User: The target is a bacterial cupin.

Target sequence: MFTKSNFRSYKSLLPGVKMRPLAFEEQSIMCEFELQKGSELPPHSHPYEQTGYLLSGRLNFRIDNEWVIAEPGDSWCIPSTIEHQVEVLEDAKVLEVFTPIRPDYLPDEKER

Starting antibody Fv, numbered sequentially along each chain: VH: QITLKESGPTLVKPTQTLTLTCTFSGFFQNLEDVADSWIRQPPGKALEWLASIDWDDEKSYNPSLKSRLTVTKDTSKNQVVLTMTNMDPVDTATYYCARLQFNIIFYWGQGTLVTVSS VL: DIQMTQSPSSLSTSVGDRVTITCRASQDISTKLAWYQQKPGKAPKLLIYDANRLLSGVASRFSGSGSGTDFTFTISSLQPEDVATYFCQQYLSYPYTFGQGTKLEIK

The predicted pose of the binder on its target:
């Protein structure tokens, strides 16, 4: 599929964390995250491999037991089930692809 | 535009059944690691967790109240409903709905005071 | 059930003072503890989760520490807008349980 910018609206996942699905088919979903400075994604894991790219801003990632600072242009791949968390150091925009497709991140039928 | 809004009666007579509805707006439906909960606070007293329902429809209840509680979810309406049977004056409280992510309560409704009296 | 015991039950102090509130769990809850602020007639507001992680938008004068059974909540320099009831909550396991609260007032 092809998706125009701003076709879908952001929805909140957590305070200061918004997401919208961008493109998907059968195997994967690409999502865009908008992260407010000072927000966090708490420690969590899921049965999805998560590949990300930082478009703008600054993040402090914990992947498993290691902390690393992400800057624009940096990328990561978090294996399925590996615990991770994020601290948002500067207002950020992130692309992330989940494999296999996350059904809970799919848009409503009318927005597809 | 995140909102959680409790609705239902504010006055209930002893022995009646209370039904409260929480309507969610601005959230994704059925996010994994999300649970929706009901929590009450009697005037001047501690908060008491009542029930939770998670994304895959698993339900959990406060053991001391389990026989009186039912929680259900209507995803087509973005609603979670609490039913509490055999109300008593000691059940007078402010009832909150809440949204949990990763077991952490990130969002609370404004609450609705339910008074149980003759 | 995991019991949460909070102290003190009330505290009256001056603007600019350091405030310390403690919370003890009846069994090991690791770091699965949250702190809330509740103003009269309002819903609780999450301040801290995972014992020491400050929620986005919460002032840096608030902090938390501890693990296992003993936890501490601190306001480094009390402000007038901090008048509220504060309480802890464990989220390790159901039933989730709350401390009885600490009512904080200004002299």
């Amino acid at each position: 599929m092809f998706t125009k910018s701003n076709f879908r609206s952001y929805k909140s996942l957590l305070p200061g964390v918004k997401m919208r699905p961008l493109a998907f088919e059968e195997q994967s979903i690409m999502c865009e995250f908008e992260l407010q400075k000072g927000s966090e994604l708490p420690p969590h894991s899921h049965p999805y491999e998560q590949t990300g790219y930082l478009l703008s801003g600054r993040l402090n990632f914990r992947i498993d037991n290691e902390w690393v600072i992400a800057e624009p242009g940096d990328s990561w791949c978090i294996p399925s089930t590996i615990e991770h968390q994020v601290e948002v150091l500067e207002d950020a925009k992130v692309l992330e692809v989940f494999t296999p497709i996350r059904p809970d991140y799919l848009p409503d039928e009318k927005e597809r | 535009q995140i909102t959680l809004k409790e609705s239902g009666p504010t006055l209930v007579k002893p022995t009646q059944t209370l039904t409260l509805t929480c309507t969610f707006s601005g959230f994704f439906q059925n996010l994994e690691d999300v649970a929706d909960s009901w929590i009450r606070q009697p005037p001047g007293k501690a908060l008491e967790w009542l029930a939770s329902i998670d994304w895959d429809d698993e339900k959990s209840y406060n053991p001391s109240l389990k026989s009186r509680l039912t929680v259900t979810k209507d995803t087509s309406k973005n609603q979670v409903v609490l039913t509490m049977t055999n109300m008593d004056p000691v059940d007078t409280a402010t009832y909150y709905c809440a949204r949990l992510q990763f077991n952490i309560i990130f969002y609370w409704g404004q609450g609705t005071l339910v008074t149980v009296s003759s | 059930d995991i019991q949460m015991t909070q102290s003190p039950s009330s505290l009256s102090t001056s603007v600019g003072d350091r405030v310390t509130i403690t919370c003890r769990a009846s069994q090991d809850i690791s770091t699965k503890l949250a702190w809330y602020q509740q103003k009269p007639g309002k819903a609780p507001k999450l301040l801290i989760y995972d014992a020491n992680r400050l929620l986005s938008g919460v002032a840096s004068r608030f902090s938390g520490s501890g693990s296992g059974t003993d936890f501490t909540f601190t306001i480094s320099s009390l402000q007038p807008e901090d008048v509220a009831t504060y309480f802890c909550q464990q989220y390790l396991s159901y039933p989730y349980t709350f401390g009885q609260g600490t009512k904080l007032e200004i002299k």

Model: All structures and binding effects here are computed predictions that would need checking by experiment.

User: I'm tempted to drop VH Y107→G from the panel. Would that mean missing a better binder?

Model: No, drop it; predicted binding declines sharply. In the starting design, this CDR-H3 tyrosine hydrogen-bonds to target S12 and rests against P15. Glycine has no side chain to do either, which probably explains the loss, though the variant cannot be placed reliably on the target. The starting design remains the current lead.

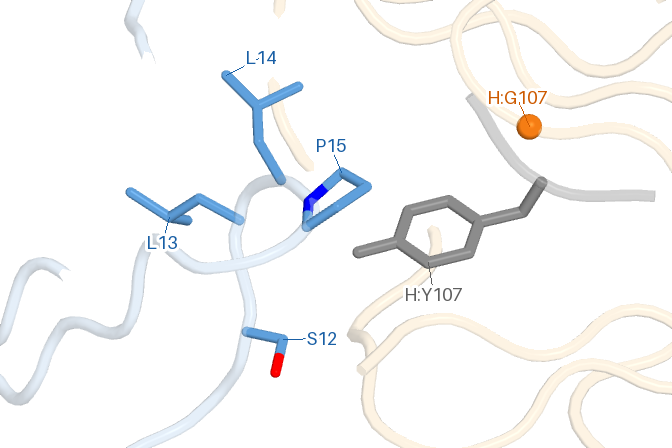
VH Y107→G near target S12, L13, L14 and P15, with the old side chain gray, the new residue orange and target residues blue. Each close-up shows one of several predicted models, with close polar atoms joined by dashes; a bond that most other predictions lack is treated as absent in the text.

User: Does VH Y107→F improve complementarity at the interface?

Model: No, predicted binding is about the same, so the current lead stays. Phenylalanine gives up the hydrogen bond to target S12, but its ring lies against L14 and P15. Set beside the glycine trial, this suggests that the ring matters more than the hydroxyl.

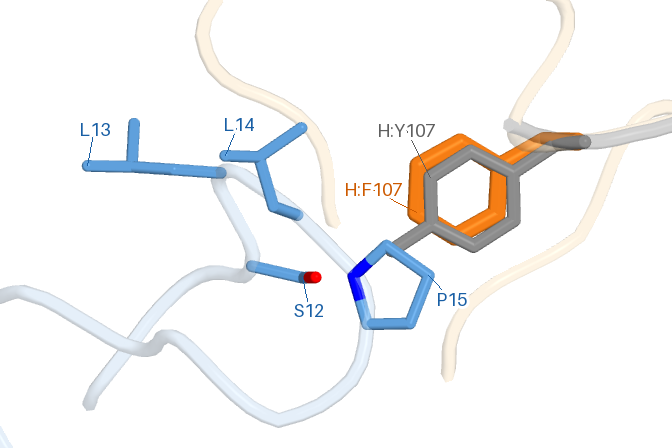
VH Y107→F beside target S12, L13, L14 and P15.

User: Tell me what VH E32→N / VL Y49→I does to affinity.

Model: It lowers predicted affinity greatly, and neither substitution is kept. VH E32, in CDR-H1, hydrogen-bonds to target Y48 and makes a backbone hydrogen bond with D104, despite their like charges. Framework residue VL Y49 hydrogen-bonds to target E40 and touches P42. The shorter replacements may lose the side-chain bonds, but with no dependable structure for the pair, neither can be singled out.

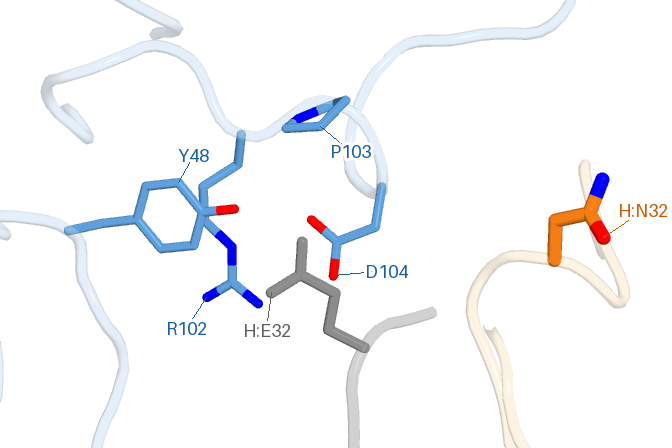
VH E32→N, overlaid on the earlier design's pose, near target Y48, R102 and D104.

User: Would I miss a better binder by dropping VH N30→M / VH L31→K?

Model: No, leave it out; binding is expected to decline. In CDR-H1, VH N30 only grazes target D104, while VH L31 nestles against target L13 and Y105. A charged lysine may suit that hydrophobic patch poorly, although the variant's placement is uncertain and the methionine could contribute.

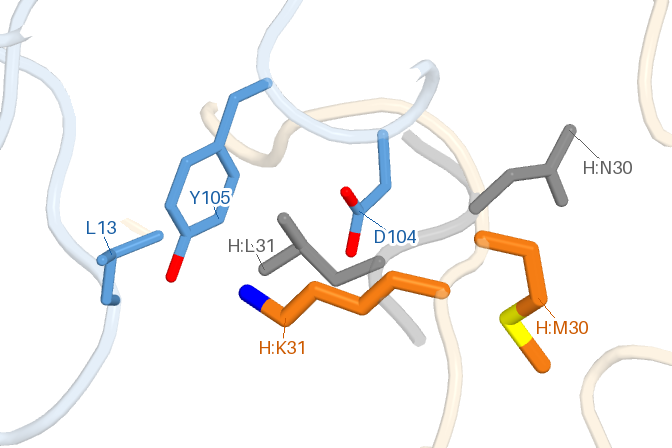
VH N30→M / VH L31→K with target L13, D104 and Y105.

User: Does VH L31→I / VH F106→V make a better fit with the target?

Model: No, modelled binding worsens, and the current lead stands. VH F106, in CDR-H3, covers target L14, P15 and P42, a surface valine is probably too small to span. Isoleucine also changes the branching at VH 31, next to target L13 and Y105. Either could hurt, and no trustworthy pose emerges to distinguish them.

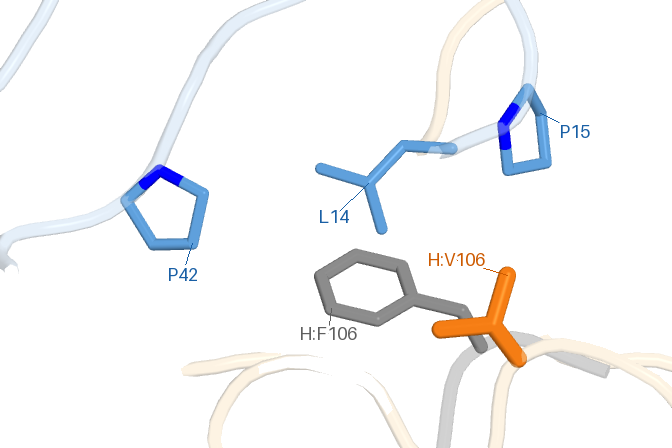
VH F106→V beside target L14, P15 and P42.

User: What does VH F102→Y do to affinity?

Model: It leaves predicted affinity essentially unchanged and is not adopted. Either ring at this CDR-H3 position sits against target P42 and H44, and the added hydroxyl finds no evident partner. Elsewhere, VL L55 comes into contact with target P15, without a clear benefit.

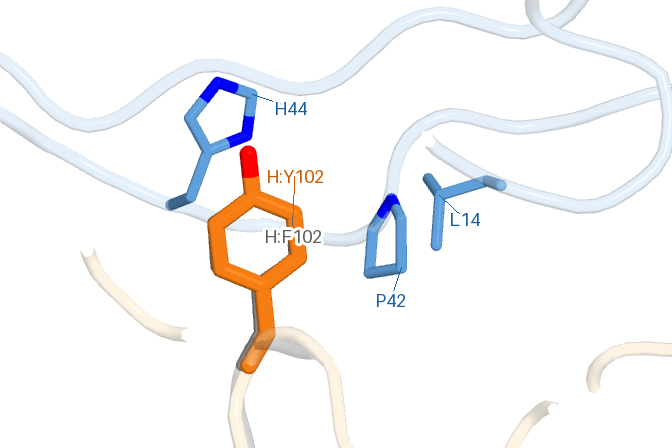
VH F102→Y near target L14, P42 and H44.

User: I'm inclined to skip VH G26→Y / VL R53→V. Would I be passing over a better binder?

Model: No, skip it; computed binding falls steeply. VL R53, in CDR-L2, forms salt bridges with target E40 and E87, which valine cannot replace. VH G26, in CDR-H1, just brushes target K11 and S12, and a tyrosine might crowd that spot or strain the loop. Both explanations are tentative, since the substitutions come together and the bound arrangement is unresolved.

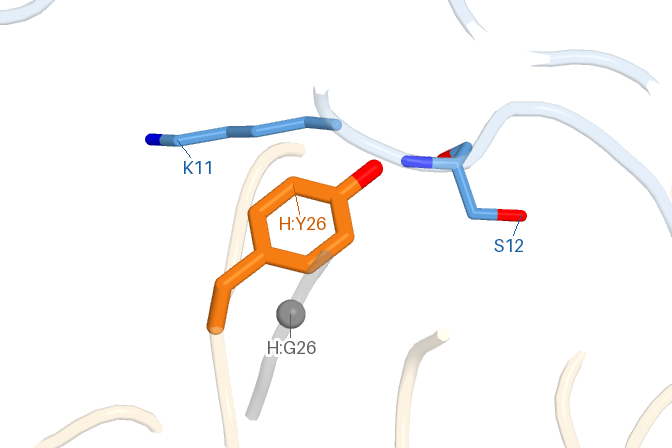
VH G26→Y, overlaid on the earlier design's pose, beside target K11 and S12.

User: Does VH N30→Y / VH Q101→M improve complementarity?

Model: No, predicted binding stays about level, and neither is carried forward. VH 30 remains at the fringe of target D104. In CDR-H3, VH Q101 touches target L14, and methionine extends that contact to L13. VL L55 also meets target P15, but the extra contacts bring no net gain.

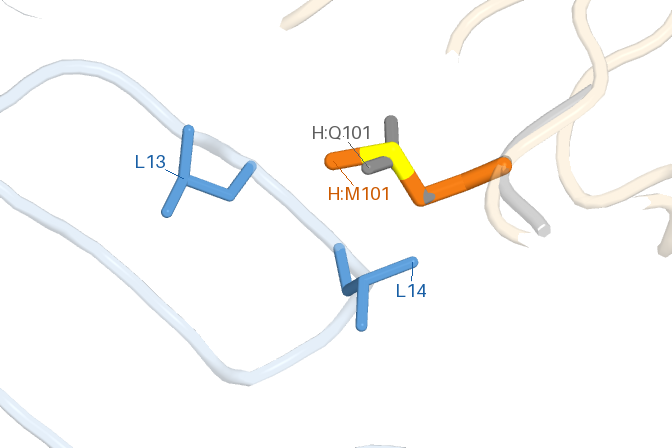
VH Q101→M with target L13 and L14.

User: Tell me what VL S56→V does to affinity.

Model: It raises predicted affinity greatly, and this variant becomes the current lead. Serine at this CDR-L2 position touches only target S39, whereas valine fits against P15, Q36, G38 and S39. Its branched, nonpolar side chain seems to fill space that serine leaves open. Neighbouring VL L55 also settles against target P15, while VH F106 and VL Y49 lose contact with target P42.

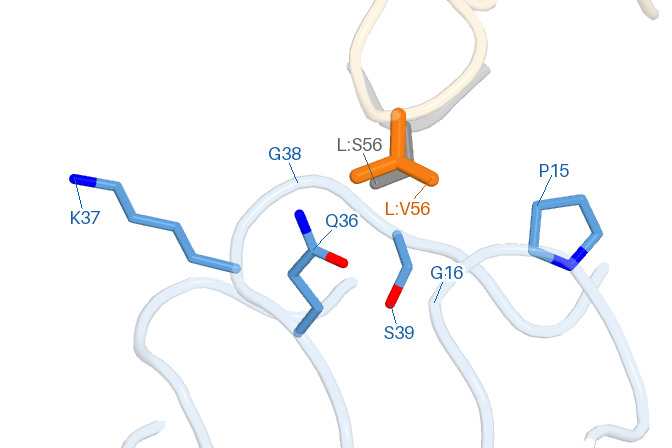
VL S56→V among target P15, Q36, G38 and S39.

User: If I cut VH F102→D from the panel, do I lose a better binder?

Model: No, cut it; predicted binding is far weaker than the current lead's. The substitution replaces the ring lying on target P42 and H44 with a short, charged side chain, and no convincing complex results. Since tyrosine is tolerated here, this surface probably favors a broad aromatic face.

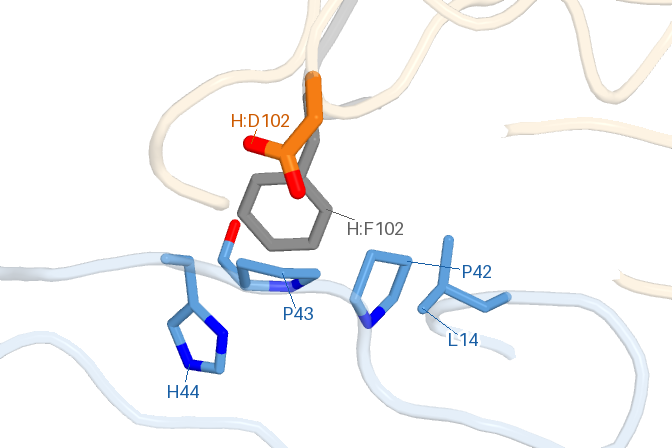
VH F102→D, overlaid on the earlier design's pose, near target L14, P42 and H44.

User: Is the interface more complementary with VL L54→H?

Model: No, computed binding is much the same, so leucine stays. Both residues at this CDR-L2 position make only glancing contact with target G38, which probably leaves little to gain or lose.

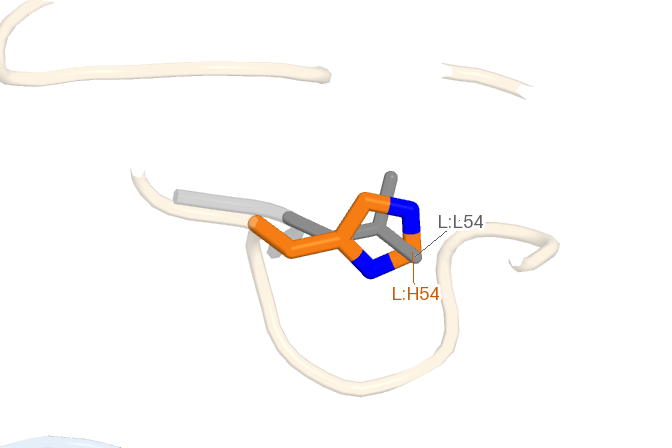
VL L54→H, with no target residue close enough to be drawn.

User: How does VH L31→F affect affinity?

Model: It lowers predicted affinity and is set aside. Phenylalanine touches target L13 and Y105 just as leucine does, and VH G26 even gains a backbone-to-backbone hydrogen bond with target S12. The contacts do not explain the decline, though the larger, stiffer side chain may fit less comfortably.

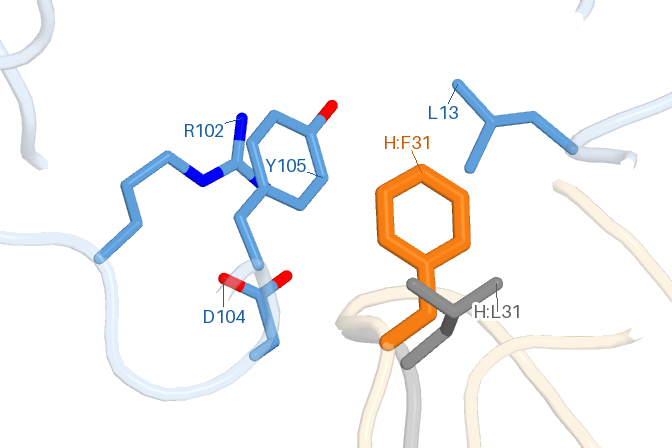
VH L31→F beside target L13, R102, D104 and Y105.

User: I'm tempted to drop VH E32→R / VH L100→Q. Would that mean missing a better binder?

Model: Yes, keep it; it is predicted to bind better, and both substitutions join the current lead. Arginine gives up glutamate's hydrogen bond to target Y48, lies against P47 and retains the backbone bond with D104. VH F28 gains contact with target Y105, and VH L31 with target D104.

Removing a negative charge beside target D104 plausibly helps, although the earlier pair containing VH E32→N also removes it and fares badly. VH 100, in CDR-H3, has no steady target contact before or after, but it could influence the loop's shape, so the credit belongs to the pair.

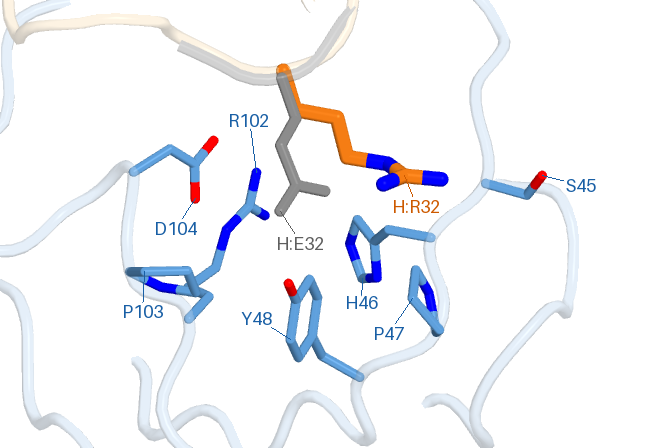
VH E32→R near target H46, P47, Y48 and D104.

User: Does VL V56→S improve complementarity in this background?

Model: No, modelled binding worsens greatly, so valine stays. Going back to serine preserves the contact with target S39 but loses P15, Q36 and G38. The reversal supports the idea that filling this site matters.

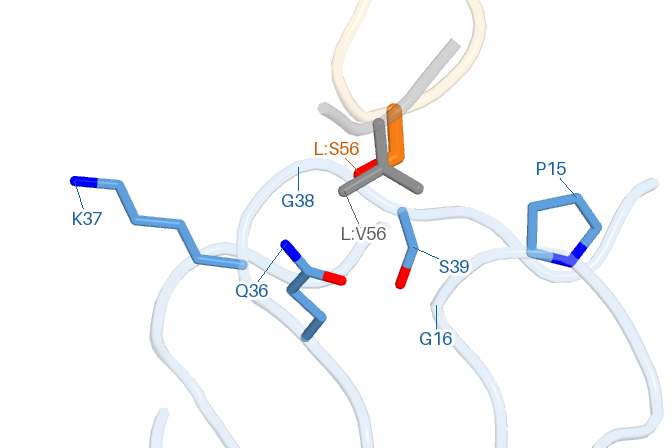
VL V56→S among target P15, Q36, G38 and S39.

User: Tell me what VH Y107→L does to affinity.

Model: It lowers expected affinity, and tyrosine is retained. In the current lead, the tyrosine hydrogen-bonds to target S12 and rests on L14 and P15. Leucine makes no lasting contact with the target, and VH F28 loses touch with target Y105. Hydrophobicity alone seems insufficient without the reach and flat shape of a ring.

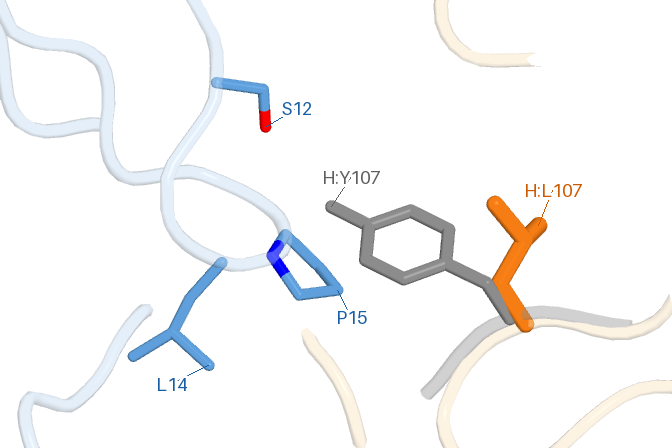
VH Y107→L beside target S12, L14 and P15.

User: Would leaving out VH Q101→V cost me a better binder?

Model: Yes, keep it; predicted binding improves, making this the current lead. Valine touches target L14 as glutamine does, and VH F102 now reaches that leucine too. A compact nonpolar residue may suit this spot or steady the loop. Shape probably counts, since the longer methionine brings no gain in its paired trial. The improvement comes despite losing the VH F28 contact with target Y105 and the VH Y107 hydrogen bond to target S12.

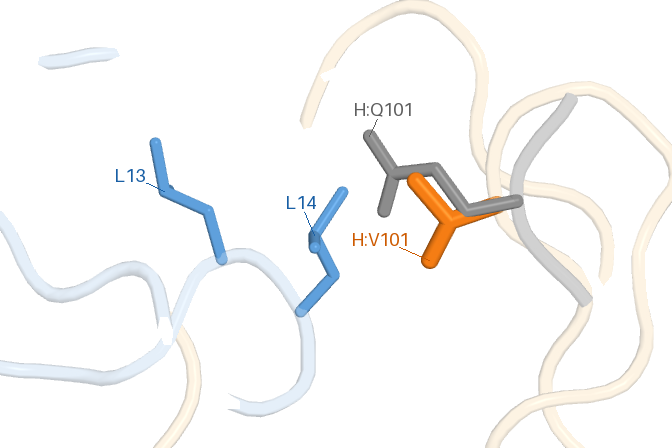
VH Q101→V with target L13 and L14.

User: Does VH F28→G / VL L55→F improve the fit at the interface?

Model: No, predicted binding becomes much worse, and the current lead is unchanged. VH F28, in CDR-H1, spans target K11, L13, M19 and P21, while glycine merely skims K11 and S12. VL 55, in CDR-L2, touches target P15 as either residue. VH F106 loses target L14, and new contacts from VH I104 to target P42 and VL Y49 to target E40 do not compensate. The missing VH F28 ring is the likelier cause, though no trial isolates it.

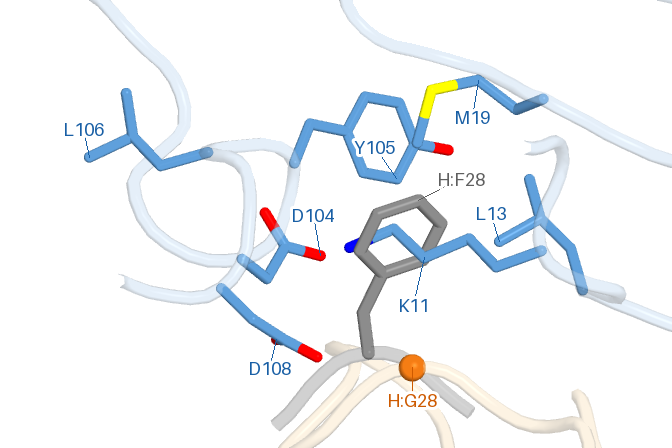
VH F28→G near target K11, L13, M19 and Y105.

User: Which design is best overall?

Model: The one carrying VH E32→R / VH L100→Q / VH Q101→V / VL S56→V. It is predicted to bind far better than the starting design, and its interface is modelled with confidence.

Final sequence: VH: QITLKESGPTLVKPTQTLTLTCTFSGFFQNLRDVADSWIRQPPGKALEWLASIDWDDEKSYNPSLKSRLTVTKDTSKNQVVLTMTNMDPVDTATYYCARQVFNIIFYWGQGTLVTVSS VL: DIQMTQSPSSLSTSVGDRVTITCRASQDISTKLAWYQQKPGKAPKLLIYDANRLLVGVASRFSGSGSGTDFTFTISSLQPEDVATYFCQQYLSYPYTFGQGTKLEIK

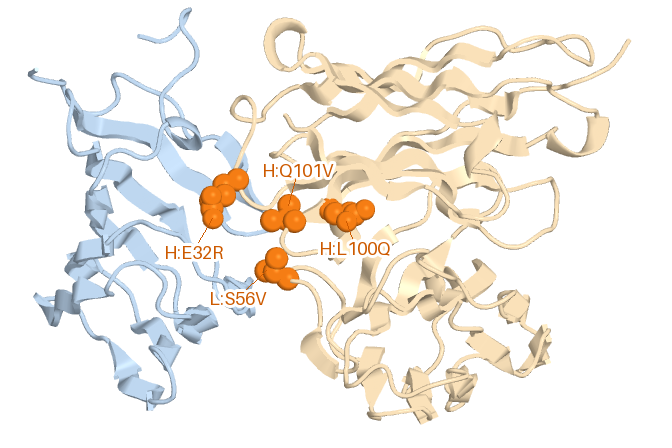
The whole final complex, with the target pale blue, the binder pale orange and side chains that differ from the start as orange spheres.

User: What does this target want from a binder?

Model: The predictions favor nonpolar coverage of target L13, L14 and P15 and their surroundings. That means aromatic rings at VH 102 and 107, where phenylalanine and tyrosine both serve, and probably at VH 28 and 106, where the evidence comes from paired substitutions. Between and beside these rings, they favor leucine at VH 31, valine at VH 101 and especially valine at VL 56.

Around that core, the preferred design is more polar. VL R53 pairs with target E40 and E87, and VL Y49 hydrogen-bonds to target E40. VH R32 replaces an acidic residue near target D104, a choice supported only together with VH Q100.

The predictions argue against replacing the rings with small, aliphatic or charged residues, enlarging VH 31 to phenylalanine, or returning VL 56 to serine. They also suggest caution in removing the partners of target E40 and E87, and show no gain from the substitutions tried at peripheral VH 30 and VL 54.